The target was the DUF559 domain-containing protein from Devosia sp. Root635.

Target sequence (possibly a single domain): MRRQPTEAESKLWLLLRDRRFVNHKFRRQVPIGPYIADFACYASKLIVEADGSQHIESQRDIVRDAELARRGFRLLRLRNDHIFTRPDDILEAIWTALHTSETQ

Starting nanobody, numbered sequentially along the chain: QVQLQESGGGLVAAGGSLRLSCAASGNTSNIYWMGWYRQAPGKERELVASITSGGSTYYADSVKGRFTISRDNAKNTVYLAMASLKPEDTAVYYCAAQKIYPLGGVDVYLLGPMYWGQGTQVTVSS

Co-folded model of the target and the binder:
Amino acid sequence: MRRQPTEAESKLWLLLRDRRFVNHKFRRQVPIGPYIADFACYASKLIVEADGSQHIESQRDIVRDAELARRGFRLLRLRNDHIFTRPDDILEAIWTALHTSETQ
Amino acid sequence: QVQLQESGGGLVAAGGSLRLSCAASGNTSNIYWMGWYRQAPGKERELVASITSGGSTYYADSVKGRFTISRDNAKNTVYLAMASLKPEDTAVYYCAAQKIYPLGGVDVYLLGPMYWGQGTQVTVSS
């Protein structure tokens, strides 16, 4: 049974359906190994998630982040408050992540 | 990119100690965390210990109290001090790192790919 999305997740889904992303299919609640990603684009190997945490170095997050990275995914974390207050900046961040080449 | 080089593996008797080192070189900016995975024959690779750039540490339950991770930020090097070693600690130990990229204009972060070392064998004899 799929869990109900938060308000931030619902808003983020609307942003991910912006026409600038028409060539990047995002899916919701994507199983990746033992974890469920909020949103993922398989073709770009990009996970996008709404995050209420202000502490990016959480050890719980590091274990999950490492496993998703081991499976080839990059992870874009977006602050919950910015999703509501700065939607144009969020759209730019998503676009940048989709069009950033793999690091060399 | 980032190259990770391990050293310090070897053969040690049960109850003994060993210290692993992992040096990061290349483009070492924006390292989010470094740490150690291990893989015993026939088993999946498991996270043993990690340390963030801010100094926060994680240990798997199987090694808590016996292993200590530390780092020298100036040298981009992490160390795993292993004490009270048991035969079940026998594995290839891999250094790992992940980078993080802050994106401009918004307080948002892109987590990059995982980097791996070549591995170093640790064998604990009974």
């Amino acid at each position: 049974m799929r869990r109900q999305p938060t308000e931030a997740e619902s808003k983020l889904w609307l942003l991910l359906r912006d026409r600038r992303f028409v060539n990047h299919k995002f899916r919701r609640q994507v199983p990746i190994g033992p974890y469920i990603a909020d949103f993922a684009c398989y073709a770009s190997k990009l996970i996008v998630e709404a995050d209420g945490s202000q502490h990016i170095e959480s050890q719980r997050d590091i274990v999950r982040d490492a496993e998703l990275a081991r499976r080839g995914f990059r992870l874009l974390r977006l602050r919950n408050d910015h999703i509501f207050t700065r939607p144009d900046d969020i759209l730019e961040a998503i676009w940048t992540a989709l069009h950033t080449s793999e690091t060399q | 990119q980032v190259q990770l080089q391990e050293s310090g593996g070897g053969l040690v008797a049960a109850g003994g100690s060993l210290r692993l080192s992992c040096a990061a070189s290349g483009n070492t900016s924006n390292i989010y965390w470094m740490g150690w995975y291990r893989q015993a024959p026939g088993k999946e690779r498991e996270l043993v210990a990690s340390i963030t750039s801010g100094g926060s540490t994680y240990y798997a339950d199987s090694v808590k109290g016996r292993f200590t991770i530390s780092r020298d930020n100036a040298k981009n090097t992490v160390y795993l001090a292993m004490a009270s070693l048991k035969p079940e600690d026998t594995a290839v130990y891999y250094c790992a790192a992940q980078k993080i990229y802050p994106l401009g204009g918004v307080d948002v972060y892109l987590l990059g790919p995982m980097y791996w070392g070549q591995g170093t064998q640790v064998t604990v004899s009974s």

All structures and binding outcomes here are predictions from computed models, not measurements.

## Mutant 1

Y32F/S56L/I100W on the target: probable impairment. In CDR1, Y32 had hydrogen-bonded to target D65, and phenylalanine, lacking the hydroxyl, only rested against target I56 and I62. L56 in CDR2 gained packing on target E57 and Q59, while CDR3 position 100 still made no lasting contact. The lost bond was a plausible but untested cause.

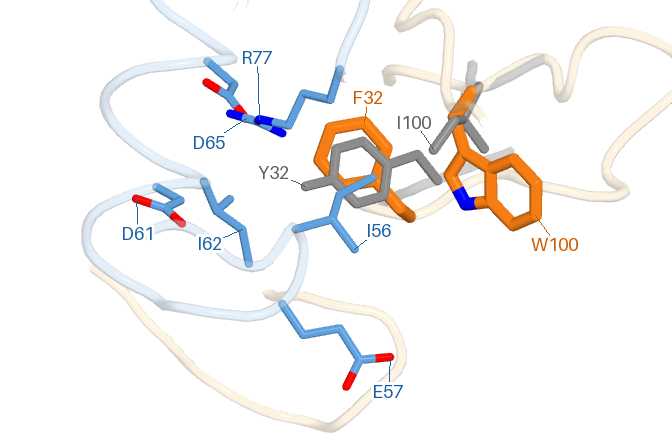
Y32F and I100W near target I56, E57, I62 and D65, with old side chains gray, new ones orange and target residues blue. Here and below, any dashes link polar atoms that lie close in one sampled model; only those that persist from model to model count as bonds in the text.

## Mutant 2

M114T was predicted to make binding far weaker. The CDR3 methionine had lain across A66, A69 and R70 on a target helix, and without it no reliable pose emerged. Short, branched threonine probably could not cover that surface.

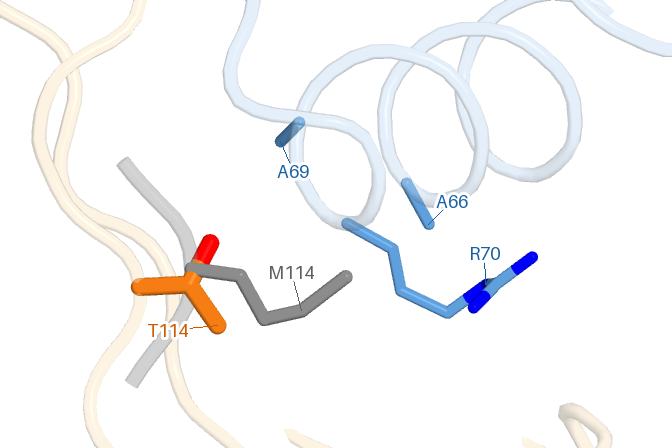
M114T with target A66, A69 and R70.

## Mutant 3

Under V106I, the predicted affinity moved upward. In CDR3, valine had touched target H82 and D89, whereas isoleucine reached R86, D89 and I90, suggesting room for more hydrophobic bulk. The gain came despite binder D107 losing its packing on target R79 and binder Y109 its backbone bond to target R77. This mutant became the running best.

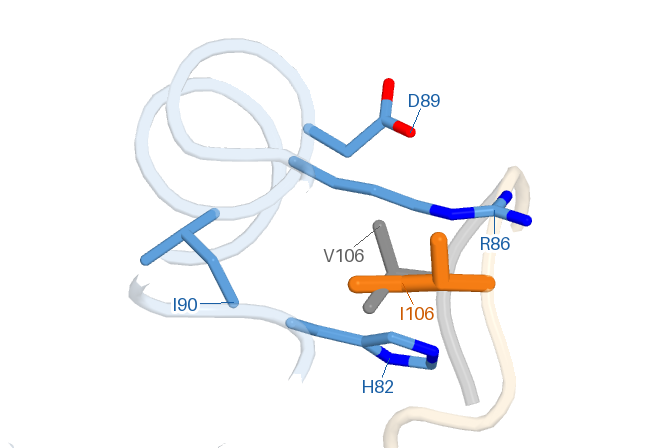
V106I with target H82, R86, D89 and I90.

## Mutant 4

On this prediction, T52S/Y58W/G112I would have weakened binding. In CDR2, S52 lost threonine's hydrogen bond to target E57 and most of its contact with I62, while W58 kept target V63 but lost Q59. In CDR3, I112 added packing on target E102, but framework W116 left target R70. The losses apparently outweighed the gain.

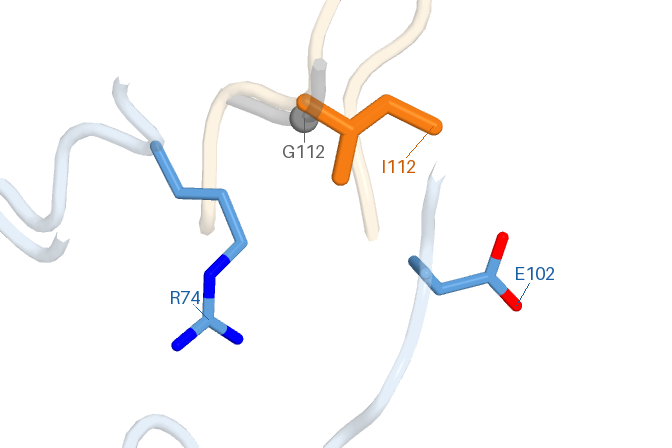
G112I with target R74 and E102.

## Mutant 5

Q98W/P113D/M114Q on the target: probable severe impairment. These CDR3 residues had rested on the target, Q98 on A69, P113 on R74 and M114 on A66, A69 and R70. The mutant had no dependable pose to explain the result, though a polar amide plausibly suited the alanines less than methionine had.

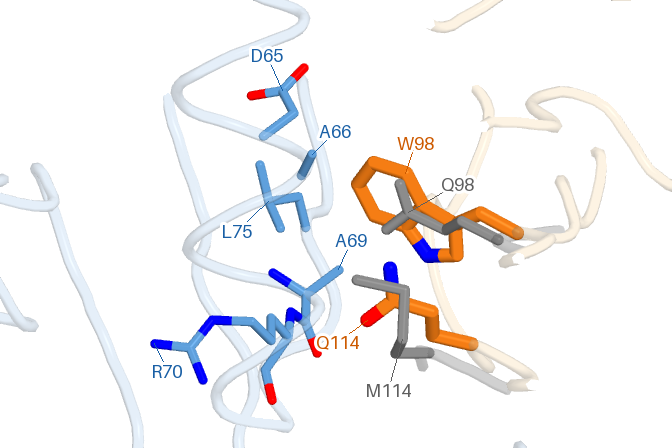
M114Q and Q98W with target D65, A66, A69, R70 and L75.

## Mutant 6

T57S/D107N/G112F made predicted binding weaker. F112 packed against target R74, T100 and E102, where glycine had made little contact, and position 107 still only grazed target R79. However, S57 in CDR2 lost the backbone bond to target Q59, and binder Y32 and W33 left target D65 and I62, respectively. The new bulk may have shifted the binder at the other loops' expense.

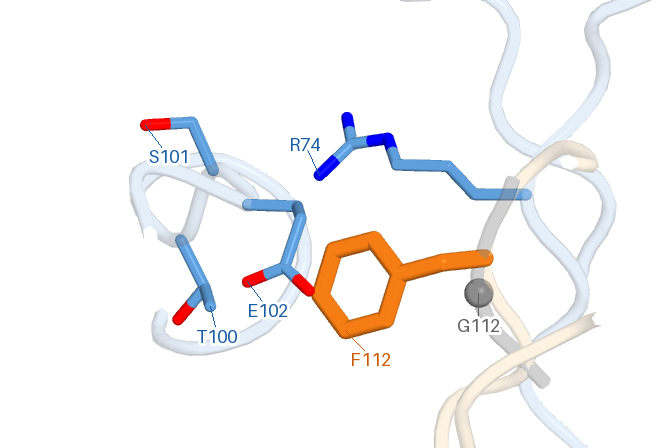
G112F with target R74, T100 and E102.

## Mutant 7

Under M114T, now combined with I106, the predicted affinity moved sharply downward. Threonine only brushed target A69, abandoning A66 and R70. Binder Y109 regained its backbone bond to target R77, which apparently could not make up for methionine's packing.

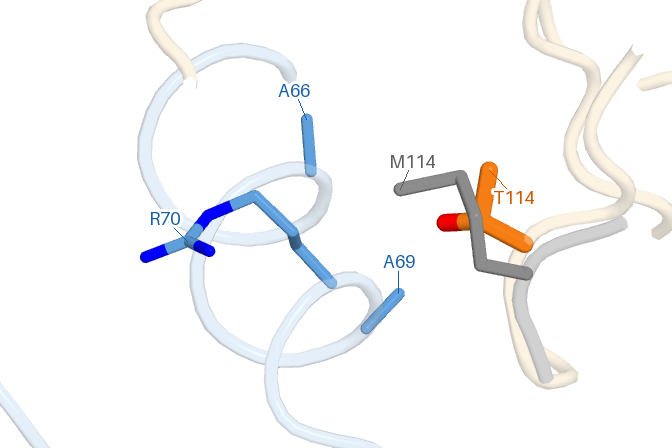
M114T beside target A66, A69 and R70.

## Mutant 8

On this prediction, Y32M/L110F/M114N would have made binding far weaker. Y32 had bonded to target D65, L110 in CDR3 had packed on target L76 and A97, and M114 had covered the helix around target A69. No credible pose remained. Losing methionine might have been enough, although the three effects could not be separated.

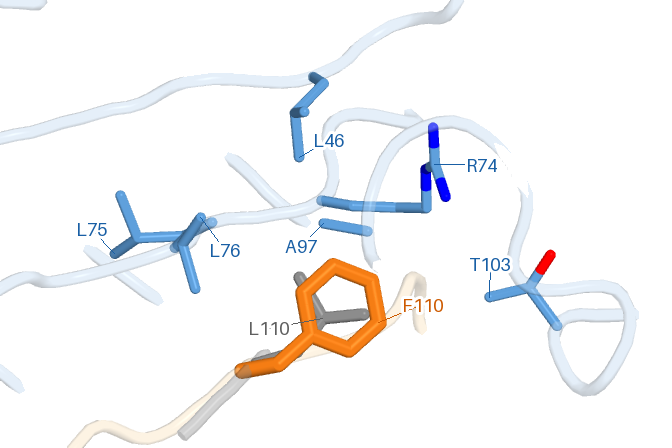
L110F with target L46, L75, L76 and A97.

## Mutant 9

P113T on the target: probable improvement. Proline had packed on target R74, whereas threonine hydrogen-bonded to target E102 through both backbone and side chain. Its amide hydrogen and hydroxyl, which proline lacks, likely explained the gain. Binder L110 also reached target T100, while Y32 let go of target I62 and D65, so the D65 bond appeared dispensable here. The running best now carried V106I/P113T.

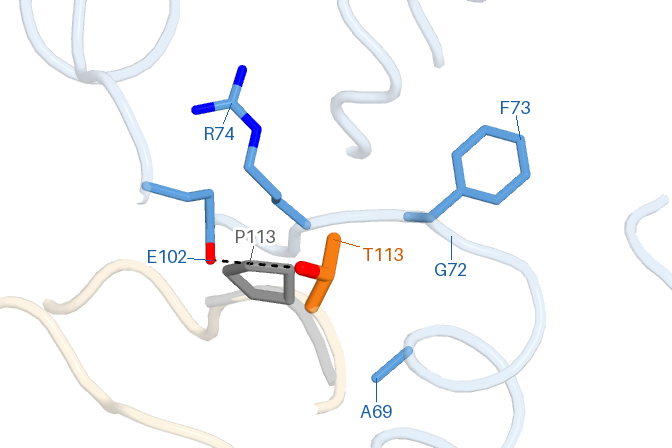
P113T with target R74 and E102.

## Mutant 10

M114T made predicted binding weaker in this background. Threonine hydrogen-bonded to the backbone of target A69 and R70 in place of methionine's packing, and binder T57 lost its bond to target Q59. Polar bonds seemed a poor exchange for nonpolar coverage of this helix.

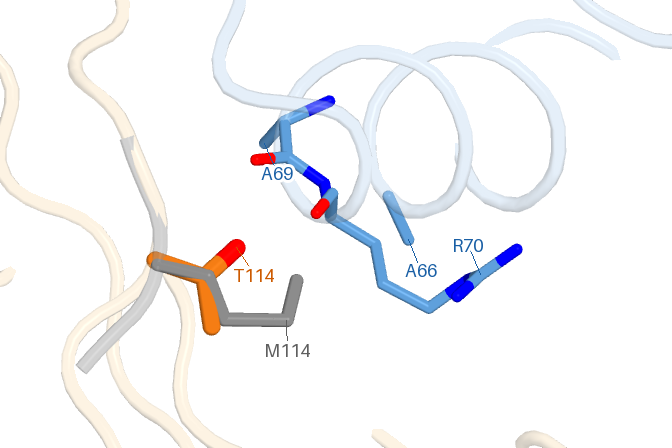
M114T against target A66, A69 and R70.

## Mutant 11

Under G54S, the predicted affinity barely moved. This CDR2 glycine had bonded to target E57 through its backbone, and serine bonded through its side chain instead, probably an even trade. The substitution was not kept.

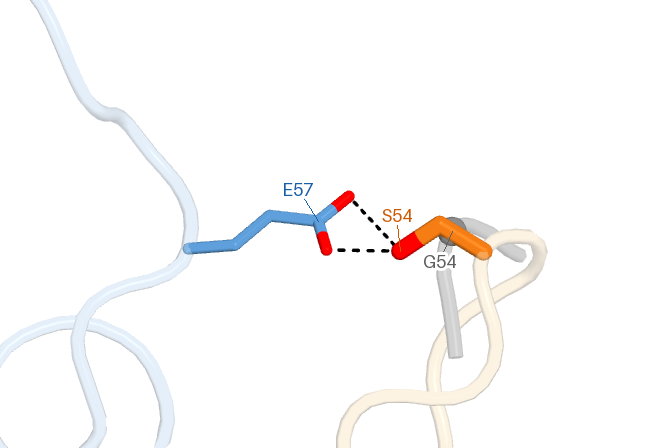
G54S with target E57.

## Mutant 12

On this prediction, Y101E/I106F/M114T would have made binding far weaker. In CDR3, Y101 had packed on target E102, and glutamate put a like charge beside it. F106 left target R86 and D89 and only grazed H82, while T114 lost the helix packing. Charge repulsion and the missing methionine were both plausible causes, leaving phenylalanine's own effect unclear.

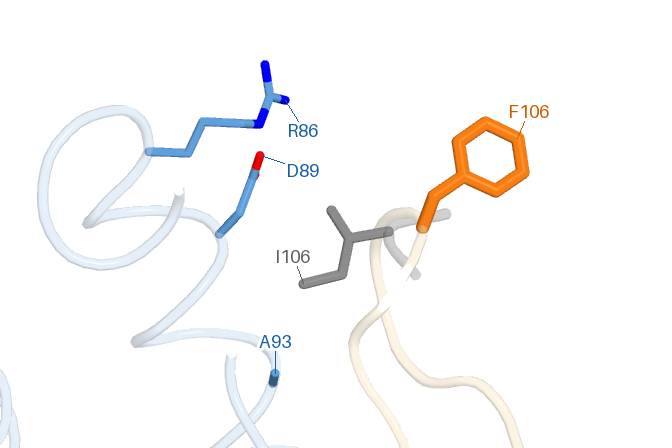
I106F with target R86, D89 and A93.

## Mutant 13

T57N on the target: probable wash. Both residues bonded to target Q59 through the binder's backbone, which may explain why this side-chain swap mattered little. T57 stayed.

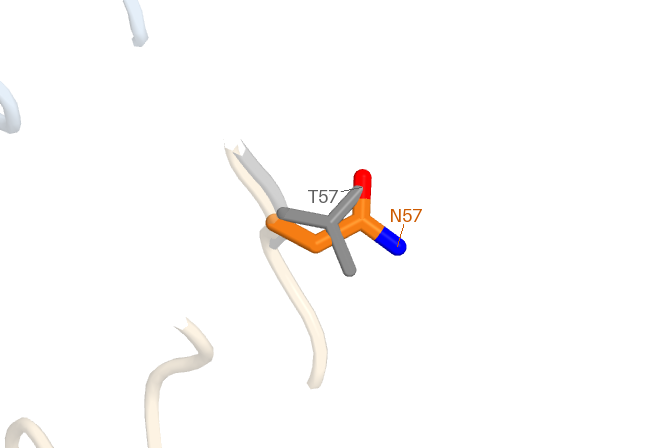
T57N, with no target residue close enough to draw.

## Mutant 14

G55R made essentially no difference to predicted binding. The CDR2 glycine had only skimmed target E57, and arginine found no steady partner despite that nearby negative charge. It was not carried forward.

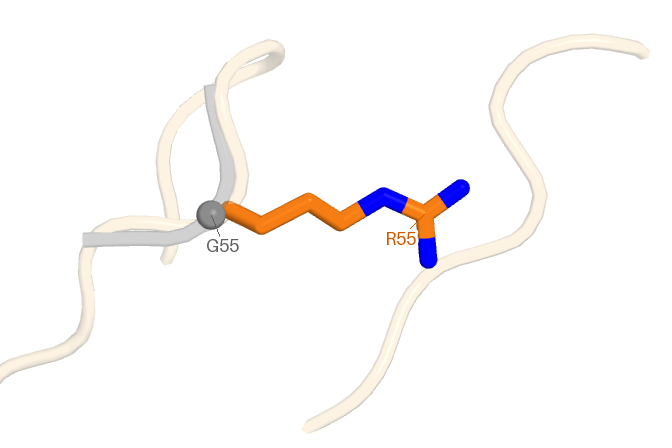
G55R, with no target residue within drawing range.

## Mutant 15

Under S56T/G105S/I106F, the predicted affinity moved upward. I106 had been resting on target R86 and D89, and F106 spread across these and H82, I90 and A93. T56 kept serine's hydrogen bond to target E57 and added packing on I62, plausibly through its extra methyl group. Position 105 in CDR3 still had no stable contact. The broader packing likely helped, but no substitution was tested alone, and all three entered the running best.

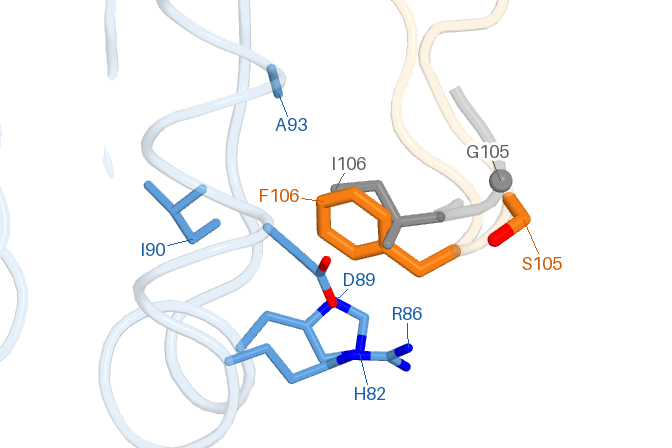
I106F and G105S with target H82, R86, D89, I90 and A93.

## Mutant 16

On this prediction, G54F would have left binding about the same. Phenylalanine lay against target E57, which glycine now scarcely touched. A ring on a charged loop residue perhaps buried little useful surface, and G54 stayed.

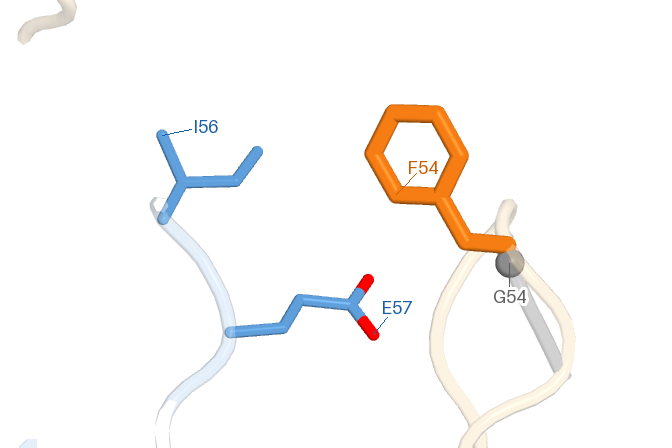
G54F with target I56 and E57.

## Mutant 17

Y32D/L110F/G112Y on the target: probable severe impairment. Y32 had been packing on target I56 and E57 and bonding to the I56 backbone. Aspartate formed a salt bridge with target R60 but sat near the like charge of E57. F110 lost leucine's fit against target L76, A97 and T100, while Y112 packed on target L75 and paired with its backbone. Binder T56 and T57 lost their hydrogen bonds, suggesting that repulsion, added bulk or both had unsettled the interface.

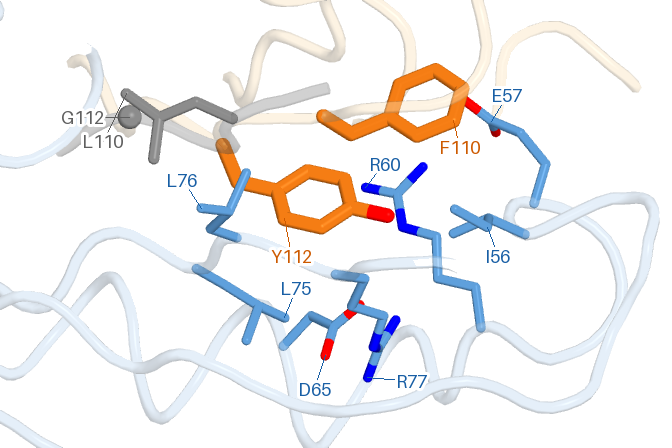
L110F and G112Y with target L75, L76 and R77.

## Mutant 18

L103I left predicted binding about the same. This CDR3 side chain moved from target A97 to A93 and T96 on the same helix, apparently exchanging similar contacts. L103 was retained.

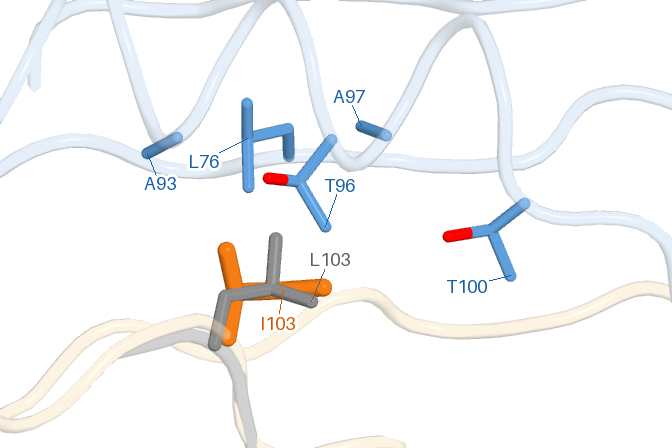
L103I with target A93, T96 and A97.

## The final design

The best design overall was mutant 15, carrying S56T/G105S/V106F/P113T relative to the start. It had a confidently modelled interface and far stronger predicted binding than the starting nanobody.

Final sequence: QVQLQESGGGLVAAGGSLRLSCAASGNTSNIYWMGWYRQAPGKERELVASITSGGTTYYADSVKGRFTISRDNAKNTVYLAMASLKPEDTAVYYCAAQKIYPLGSFDVYLLGTMYWGQGTQVTVSS

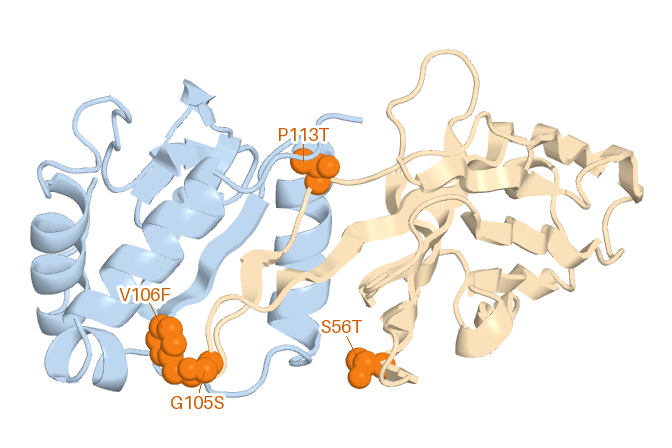
The final complex, with the target pale blue, the binder pale orange and the substituted side chains as orange spheres.

## What the target wants

The predictions favored an interface carried mainly by CDR3. They called for methionine at binder position 114 across target A66, A69 and R70, a large hydrophobic residue at 106 near target I90, and a hydrogen-bond donor such as threonine at 113 facing target E102. Binder L110 and L111 covered the target strand at L76 and L75, with L111 also pairing backbone to backbone, though it was never varied.

In support, the favored design had Y32 against target I56 and E57, and threonines at 52 and 56 that bonded to target E57 while packing on I62. The substitutions tried singly at binder positions 54, 55, 57 and 103 changed little.

The predictions argued most clearly against shorter or more polar residues at 114. On weaker evidence, drawn only from combined substitutions, they also disfavored replacing Y32, phenylalanine at 110, bulky residues at 112, and acidic side chains beside target E57 or E102.